# Stepwise substitution of a minibinder against a bacterial nucleotidyltransferase domain-containing protein

The target is a bacterial nucleotidyltransferase domain-containing protein.

Target sequence: MIPTEDIQAICEWAQRYDLYSVYLFGSSLEELDDSNDIDIGVEGIPRSTFFELTGKLDWVLSKPVDVVDLDSNNPFAMVVRKYGRQIYGRVRGIS

Starting binder sequence: PLSEGERSELERRLRRLYRELLPIRERQRRYARRYLARIEAEGRASVDEDEANRLADRFNSRQNDIRNRILRIRVRLAAGEGKEEVRYVLRQ

In silico complex, binder last:
Amino acid sequence: MIPTEDIQAICEWAQRYDLYSVYLFGSSLEELDDSNDIDIGVEGIPRSTFFELTGKLDWVLSKPVDVVDLDSNNPFAMVVRKYGRQIYGRVRGIS
Amino acid sequence: PLSEGERSELERRLRRLYRELLPIRERQRRYARRYLARIEAEGRASVDEDEANRLADRFNSRQNDIRNRILRIRVRLAAGEGKEEVRYVLRQ
Repeated sequence: MIPTEDIQAICEWAQRYDLYSVYLFGSSLEELDDSNDIDIGVEGIPRSTFFELTGKLDWVLSKPVDVVDLDSNNPFAMVVRKYGRQIYGRVRGIS
Repeated sequence: PLSEGERSELERRLRRLYRELLPIRERQRRYARRYLARIEAEGRASVDEDEANRLADRFNSRQNDIRNRILRIRVRLAAGEGKEEVRYVLRQ
């Protein structure tokens, strides 16, 4: 379970960097898991700011963060967009 | 359904994949902290953005390949037990 303060910080920095979307995935979504990392996927990030964003989040979040660029058109990114929990940006195809 | 042997083999593969993934994630985080610190101390002209872009591509490509393999194994293990973890893993 990811702390509410960490979700808020992610969304604040997503807005500052004008990201299109952010998804949670990995063990961050498990209710009883003692996760050591926060796993997020991001869309709409300029490549030159990828490590800048990663560094910012690593500094402010309560746990180490793993940032995955979803714009790189790969099978893992497709799974994250389909099954991940969107926490920022426009909602796509909710059922 | 999985036999005990199939489960044990999948669990061993999963442990190997995490042993490969975690050091790569650690190196990426260390690079990101140093990259940000240099920008904040010396400005954007102090970093080589083209080099950073190439490195990000390499980190993303290698990690995504490993993550895809981990995800597929976790789905097979969860499906073999008929547990909600299949749904959770697929929703991540």

None of these binders has been made or assayed, and all structures and outcomes are computed predictions.

## Step 1: R29K+L36E+N53D+Q92N

R29K+L36E+N53D+Q92N is predicted to be neutral, so the starting design remains the parent sequence. In binder helix 1, E36 keeps the leucine's packing against target G55 and K56 and adds a salt bridge to K56. Binder K29 still pairs with target D37 but loses P64. Binder D53 preserves a hydrogen bond to the target S48 backbone, and N92 gives up only marginal contacts. The gains and losses may offset each other.

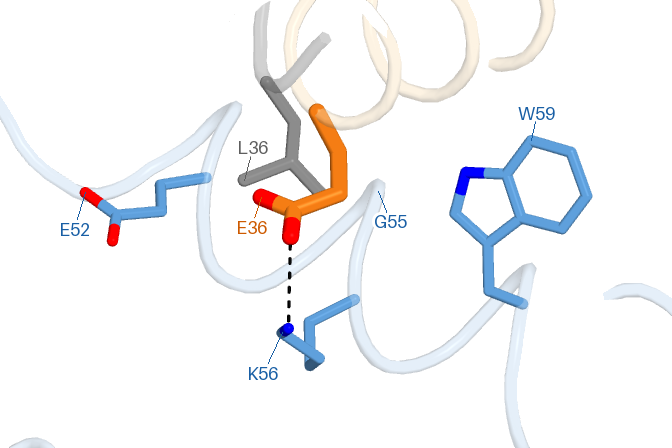
L36E is shown with the old side chain in gray, the new one in orange, and target E52, G55, K56 and W59 in blue. In every panel, a dashed line is a polar contact in that particular model; the description keeps to bonds found in a majority of the models.

## Step 2: R25K+R44P

Predicted binding is essentially unchanged by R25K+R44P, which is not adopted. In helix 1, binder R25 forms salt bridges with target D37, D39 and D66, and lysine maintains them with the same positive charge. Proline in the binder loop removes the salt bridge from R44 to target E52, suggesting that this pairing is dispensable here.

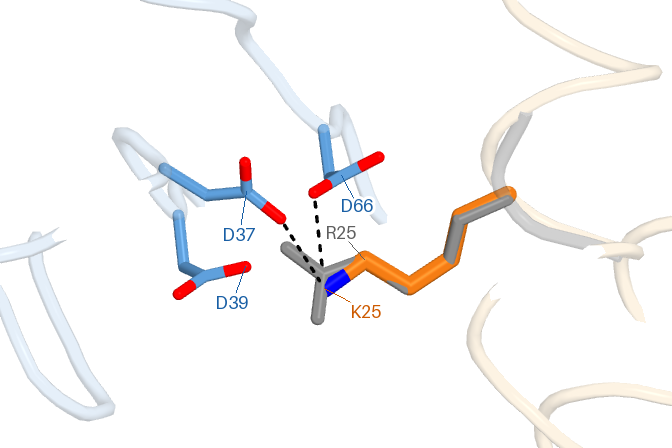
R25K is shown with target D37, D39 and D66.

## Step 3: N64V+Y88H

N64V+Y88H has a neutral predicted effect, and the parent sequence is retained. In binder helix 2, V64 rests against target N74 much as the asparagine does, so the small hydrophobic side chain finds no new partner. In helix 3, H88 loses only a glancing contact with target S28.

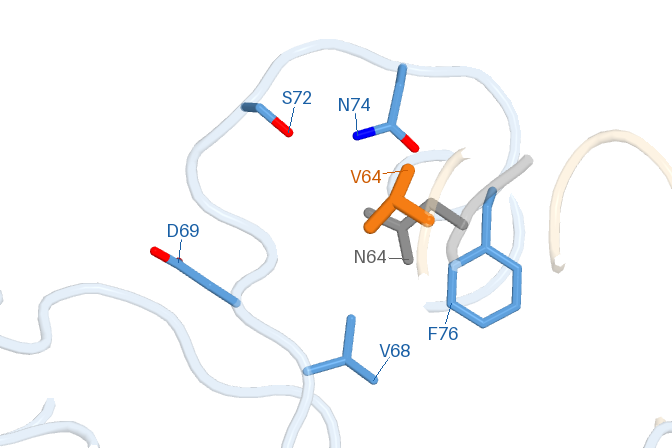
N64V is shown with target V68, D69, S72, N74 and F76.

## Step 4: A32P+E49K+L55R+N60R

A32P+E49K+L55R+N60R is predicted to be strongly deleterious and is discarded. Binder A32 lies against target F51 and T54, whereas proline keeps only F51 and may distort helix 1. In helix 2, R55 loses the leucine's contact with target F51, and R60 reaches target F50 but brings a positive charge near target R47. Helix strain, lost packing and repulsion could each contribute.

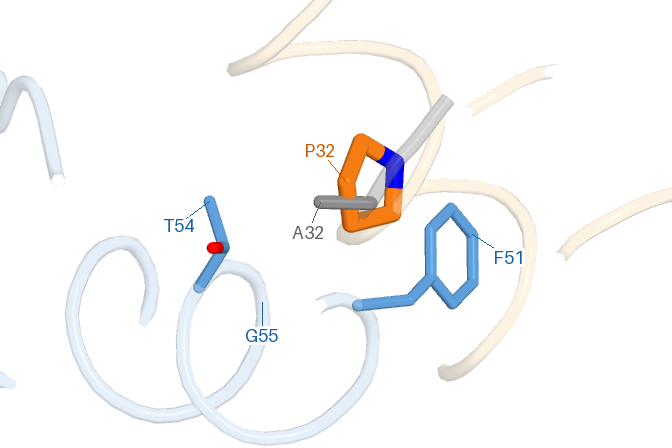
A32P is shown with target F51, T54 and G55.

## Step 5: R29T+A32H+R44S+N60Y

R29T+A32H+R44S+N60Y is predicted to weaken binding greatly, and the parent sequence stands. The variant cannot be placed reliably on the target, so its contacts are unknown. It removes the binder arginines that pair with target D37 and E52 and puts bulky rings at positions 32 and 60, but no single cause can be identified.

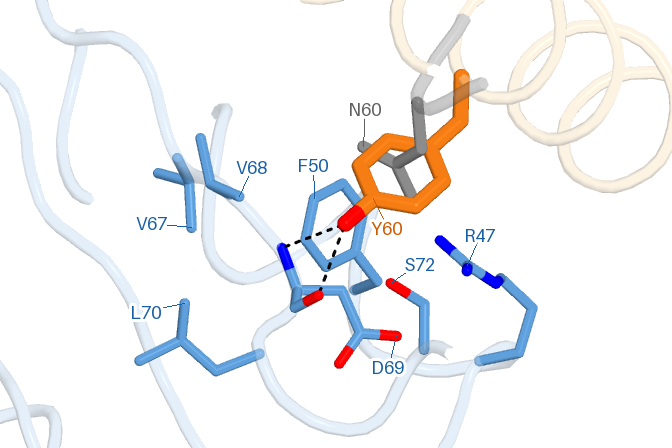
N60Y is shown with target residues including R47, F50, V67 and D69.

## Step 6: R25I+Y35W

The prediction for R25I+Y35W is neutral, and neither substitution is kept. Binder I25 still touches target D66 but cannot form the arginine's salt bridges, while W35 takes over the tyrosine's aromatic contact with target F51. A positive charge at binder position 25 thus appears inessential, although compensation by the larger ring cannot be excluded.

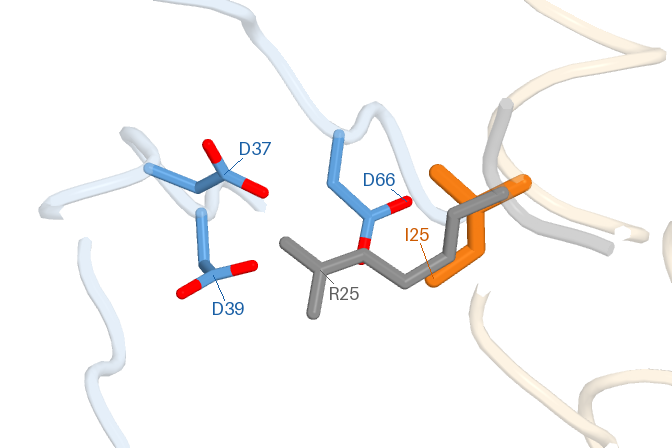
R25I is shown with target D37, D39 and D66.

## Step 7: R29W+L36F+E40D+R91F

R29W+L36F+E40D+R91F is predicted to be deleterious and is not carried forward. Binder W29 exchanges a salt bridge with target D37 for a hydrogen bond and packing with D58, and the shorter D40 no longer pairs with target K56. Binder F36 extends to target W59, and F91 gains target G26, S27 and E30. The added aromatic packing may fail to compensate for the lost charge pairs.

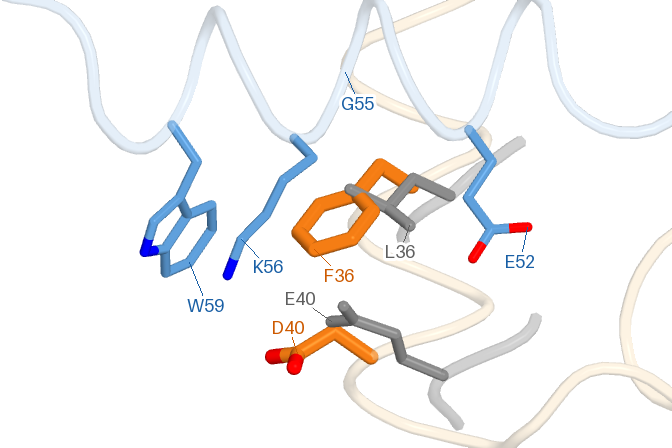
L36F and E40D are shown with target E52, G55, K56 and W59.

## Step 8: A32F

A32F alone is predicted to weaken binding sharply and is rejected. The phenylalanine meets the same target residues as the alanine, F51 and T54, but other helix 1 contacts disappear: Q28 leaves target F51, R33 stops packing against target D58, and E40 loses its salt bridge to target K56. Position 32 probably occupies a tight space, where a large ring prevents the helix from seating closely.

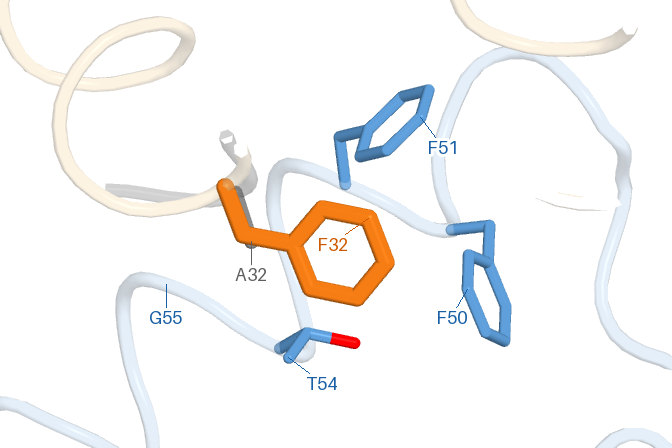
A32F is shown with target F50, F51, T54 and G55.

## Step 9: R44M+E49T+L55F+R91L

Weaker binding is predicted for R44M+E49T+L55F+R91L, leaving the parent sequence in place. Binder M44 loses the salt bridge to target E52, T49 gains packing with target S48, and F55 stays on target F51. Position 91 remains marginal. Because the same salt bridge is lost without apparent cost in step 2, the contacts do not clearly explain this result.

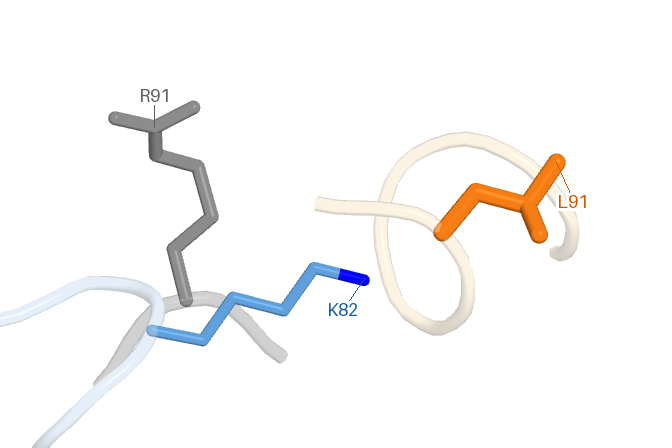
R91L is shown with target K82, with the old binder superimposed on the new pose.

## Step 10: R25K+L36Y

R25K+L36Y is predicted to be beneficial and becomes the parent sequence. Binder Y36 keeps the leucine's contacts with target G55 and K56, reaches W59 and forms a hydrogen bond to K56. Binder K25 pairs with target D37 and D66 but not D39, and E40 loses its salt bridge to target K56. Tyrosine's ring and hydroxyl plausibly suit this mixed aromatic and polar surface, although neither substitution is examined alone.

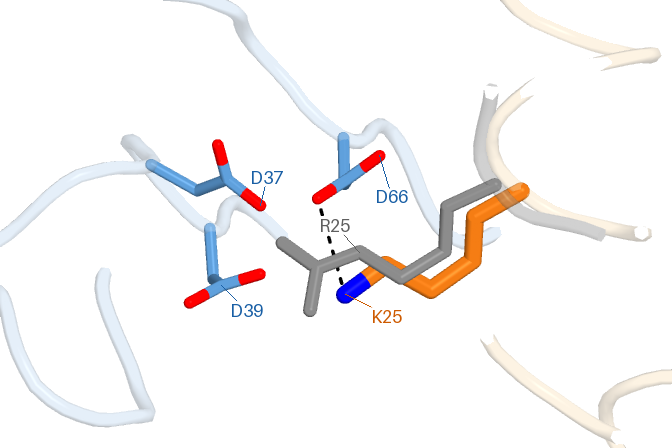
R25K is shown with target D37, D39 and D66.

## Step 11: K25L+A32P+Y35F+D57E

A strongly deleterious effect is predicted for K25L+A32P+Y35F+D57E, which is discarded. Binder L25 loses the salt bridges to target D37 and D66, and F35 loses target E52, while E57 still pairs with target R47. Binder P32 retains target F51 and T54, but nearby Y36 loses its packing with target G55 and its hydrogen bond to K56. As in step 4, proline may disturb helix 1, though its effect is not isolated.

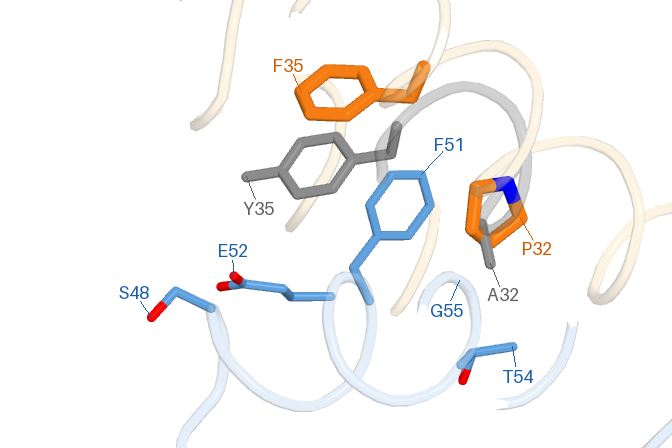
A32P and Y35F are shown with target S48, F51, E52, T54 and G55.

## Step 12: R33Y+A52M+R67K+R91H

R33Y+A52M+R67K+R91H is predicted to weaken binding and is not adopted. Binder Y33 trades a salt bridge with target D58 for packing against W59. Binder M52 engages target F51 more fully, and K67 adds a salt bridge to target D66. Elsewhere, binder F59 leaves target F51 and N53 loses its hydrogen bond to the target S48 backbone, so the new contacts may come at the expense of existing ones.

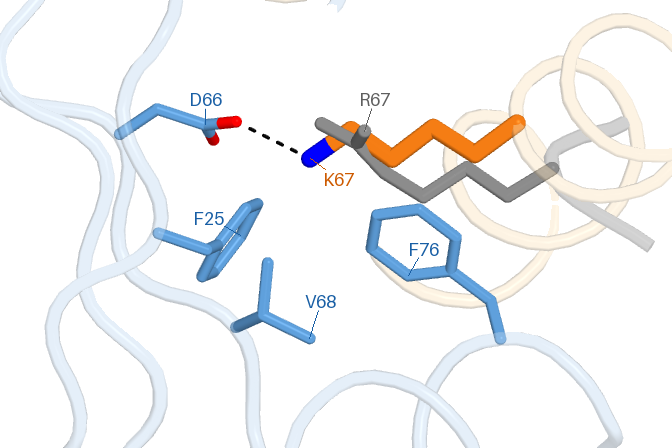
R67K is shown with target F25, D66, V68 and F76.

## Step 13: A32L+L55G+R67V+L90E

A32L+L55G+R67V+L90E is predicted to be highly deleterious, and the parent sequence is kept. No reliable bound arrangement emerges, so only the old contacts offer clues. Binder L32 may crowd target F51 and T54, G55 removes a side chain that covers F51, and E90 puts a charge where leucine meets target V79 and Y83. Binder V67 also replaces an arginine lying against target F76.

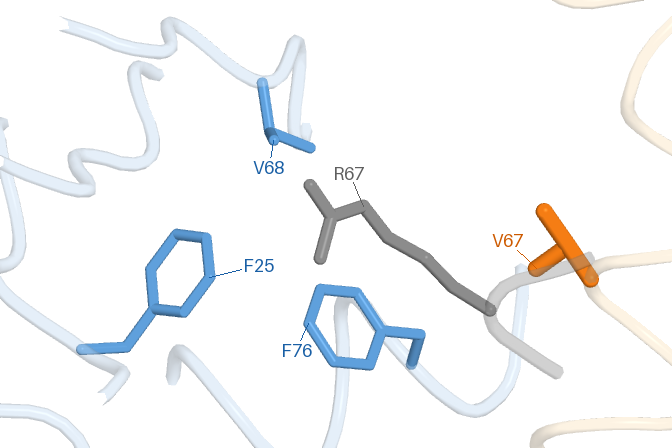
R67V is shown with target F25, V68 and F76, with the variant superimposed on the earlier design's pose.

## Step 14: N60Q

N60Q is predicted to strengthen binding and is carried forward. In binder helix 2, N60 only grazes target F50 and D69. Glutamine, longer by one methylene, packs against both and forms hydrogen bonds to the target backbone at V67 and D69. The extra reach probably brings the neutral amide within range of this strand, without the like-charge approach to target R47 seen with arginine in step 4.

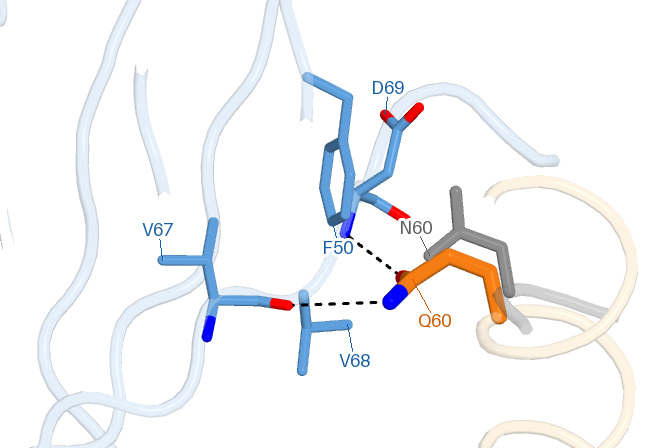
N60Q is shown with target F50, V67, V68 and D69.

## Step 15: A32S+I39V+R44H+R67A

The predicted effect of A32S+I39V+R44H+R67A is deleterious, so the parent sequence is unchanged. Binder S32 gains a hydrogen bond to target T54 but loses F51. At target E52, binder V39 largely withdraws and H44 replaces a salt bridge with a hydrogen bond. Binder A67 keeps target F76 but loses F25. Reduced packing at several sites may account for the decline.

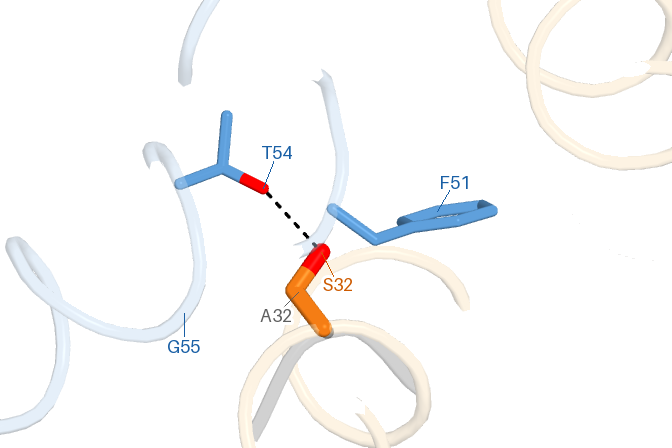
A32S is shown with target F51, T54 and G55.

## Step 16: Y18H+E49R+N64L+R67S

Y18H+E49R+N64L+R67S is predicted to be beneficial, and all four substitutions are kept. Binder N64 makes only faint contacts, whereas L64 packs against target V68, N74 and F76, reaching further than the valine of step 3. Binder S67 gives up target F25 but retains F76, which binder L71 now also meets. Binder H18 has no stable target contact, and R49 loosens contact with target S48. Better coverage of the hydrophobic patch is a plausible explanation, but the individual effects are unresolved.

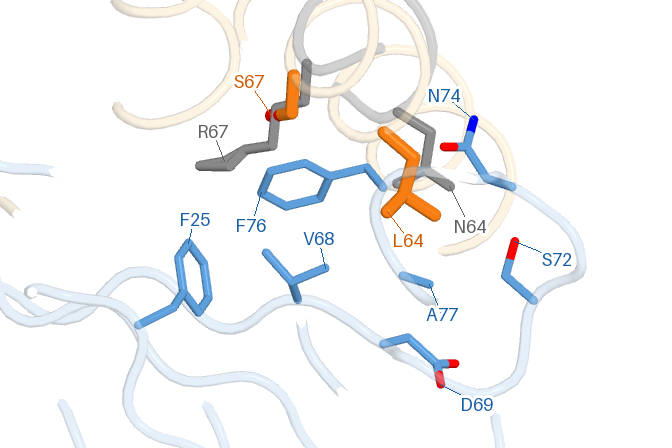
N64L and R67S are shown with target residues including F25, V68, N74 and F76.

## Final design and predicted preferences of the target

The best design carries Y18H+R25K+L36Y+E49R+N60Q+N64L+R67S. It is predicted to bind far better than the starting design, and its interface is modelled with confidence.

Final binder sequence: PLSEGERSELERRLRRLHRELLPIKERQRRYARRYYARIEAEGRASVDRDEANRLADRFQSRQLDISNRILRIRVRLAAGEGKEEVRYVLRQ

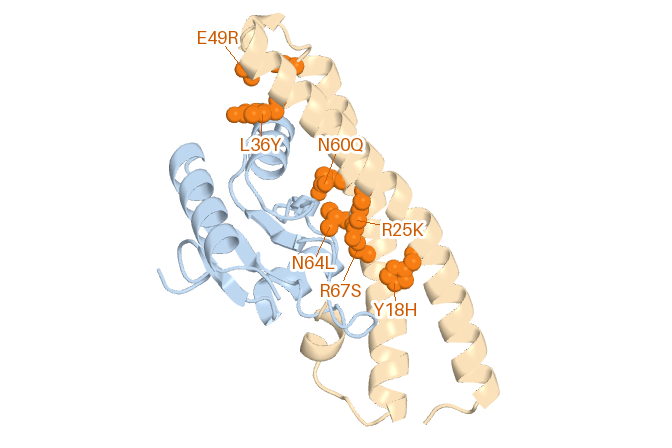
The final complex is shown with the target in pale blue, the binder in pale orange, and side chains that differ from the start as orange spheres.

The predictions favor a binder that surrounds target F51, here with Q28, Y31, A32, Y35 and A56. Position 32 appears to need a small, nonpolar, helix-compatible residue: phenylalanine alone is strongly deleterious in the models, and every other variant that replaces the alanine also fares worse. At binder position 60 they favor glutamine, whose amide reaches the target backbone at V67 and D69. This is the only gain traced to a single substitution.

With support only from combined substitutions, the predictions also favor tyrosine at binder position 36, against target K56 and W59, and leucine at 64, against target V68 and F76. Binder L71, V86 and L90 continue the hydrophobic surface across target F76, V79 and Y83. Complementary charges border these patches, with binder K25, R29, R33 and R44 facing target carboxylates and binder D57 facing target R47, although the charges at 25 and 44 are each lost in a neutral variant.

The predictions disfavor bulk at binder position 32 most clearly. Less directly, they argue against proline within helix 1, a positive charge beside target R47, and replacement of interface leucines by glycine or charged residues where they cover target F51, V79 and Y83.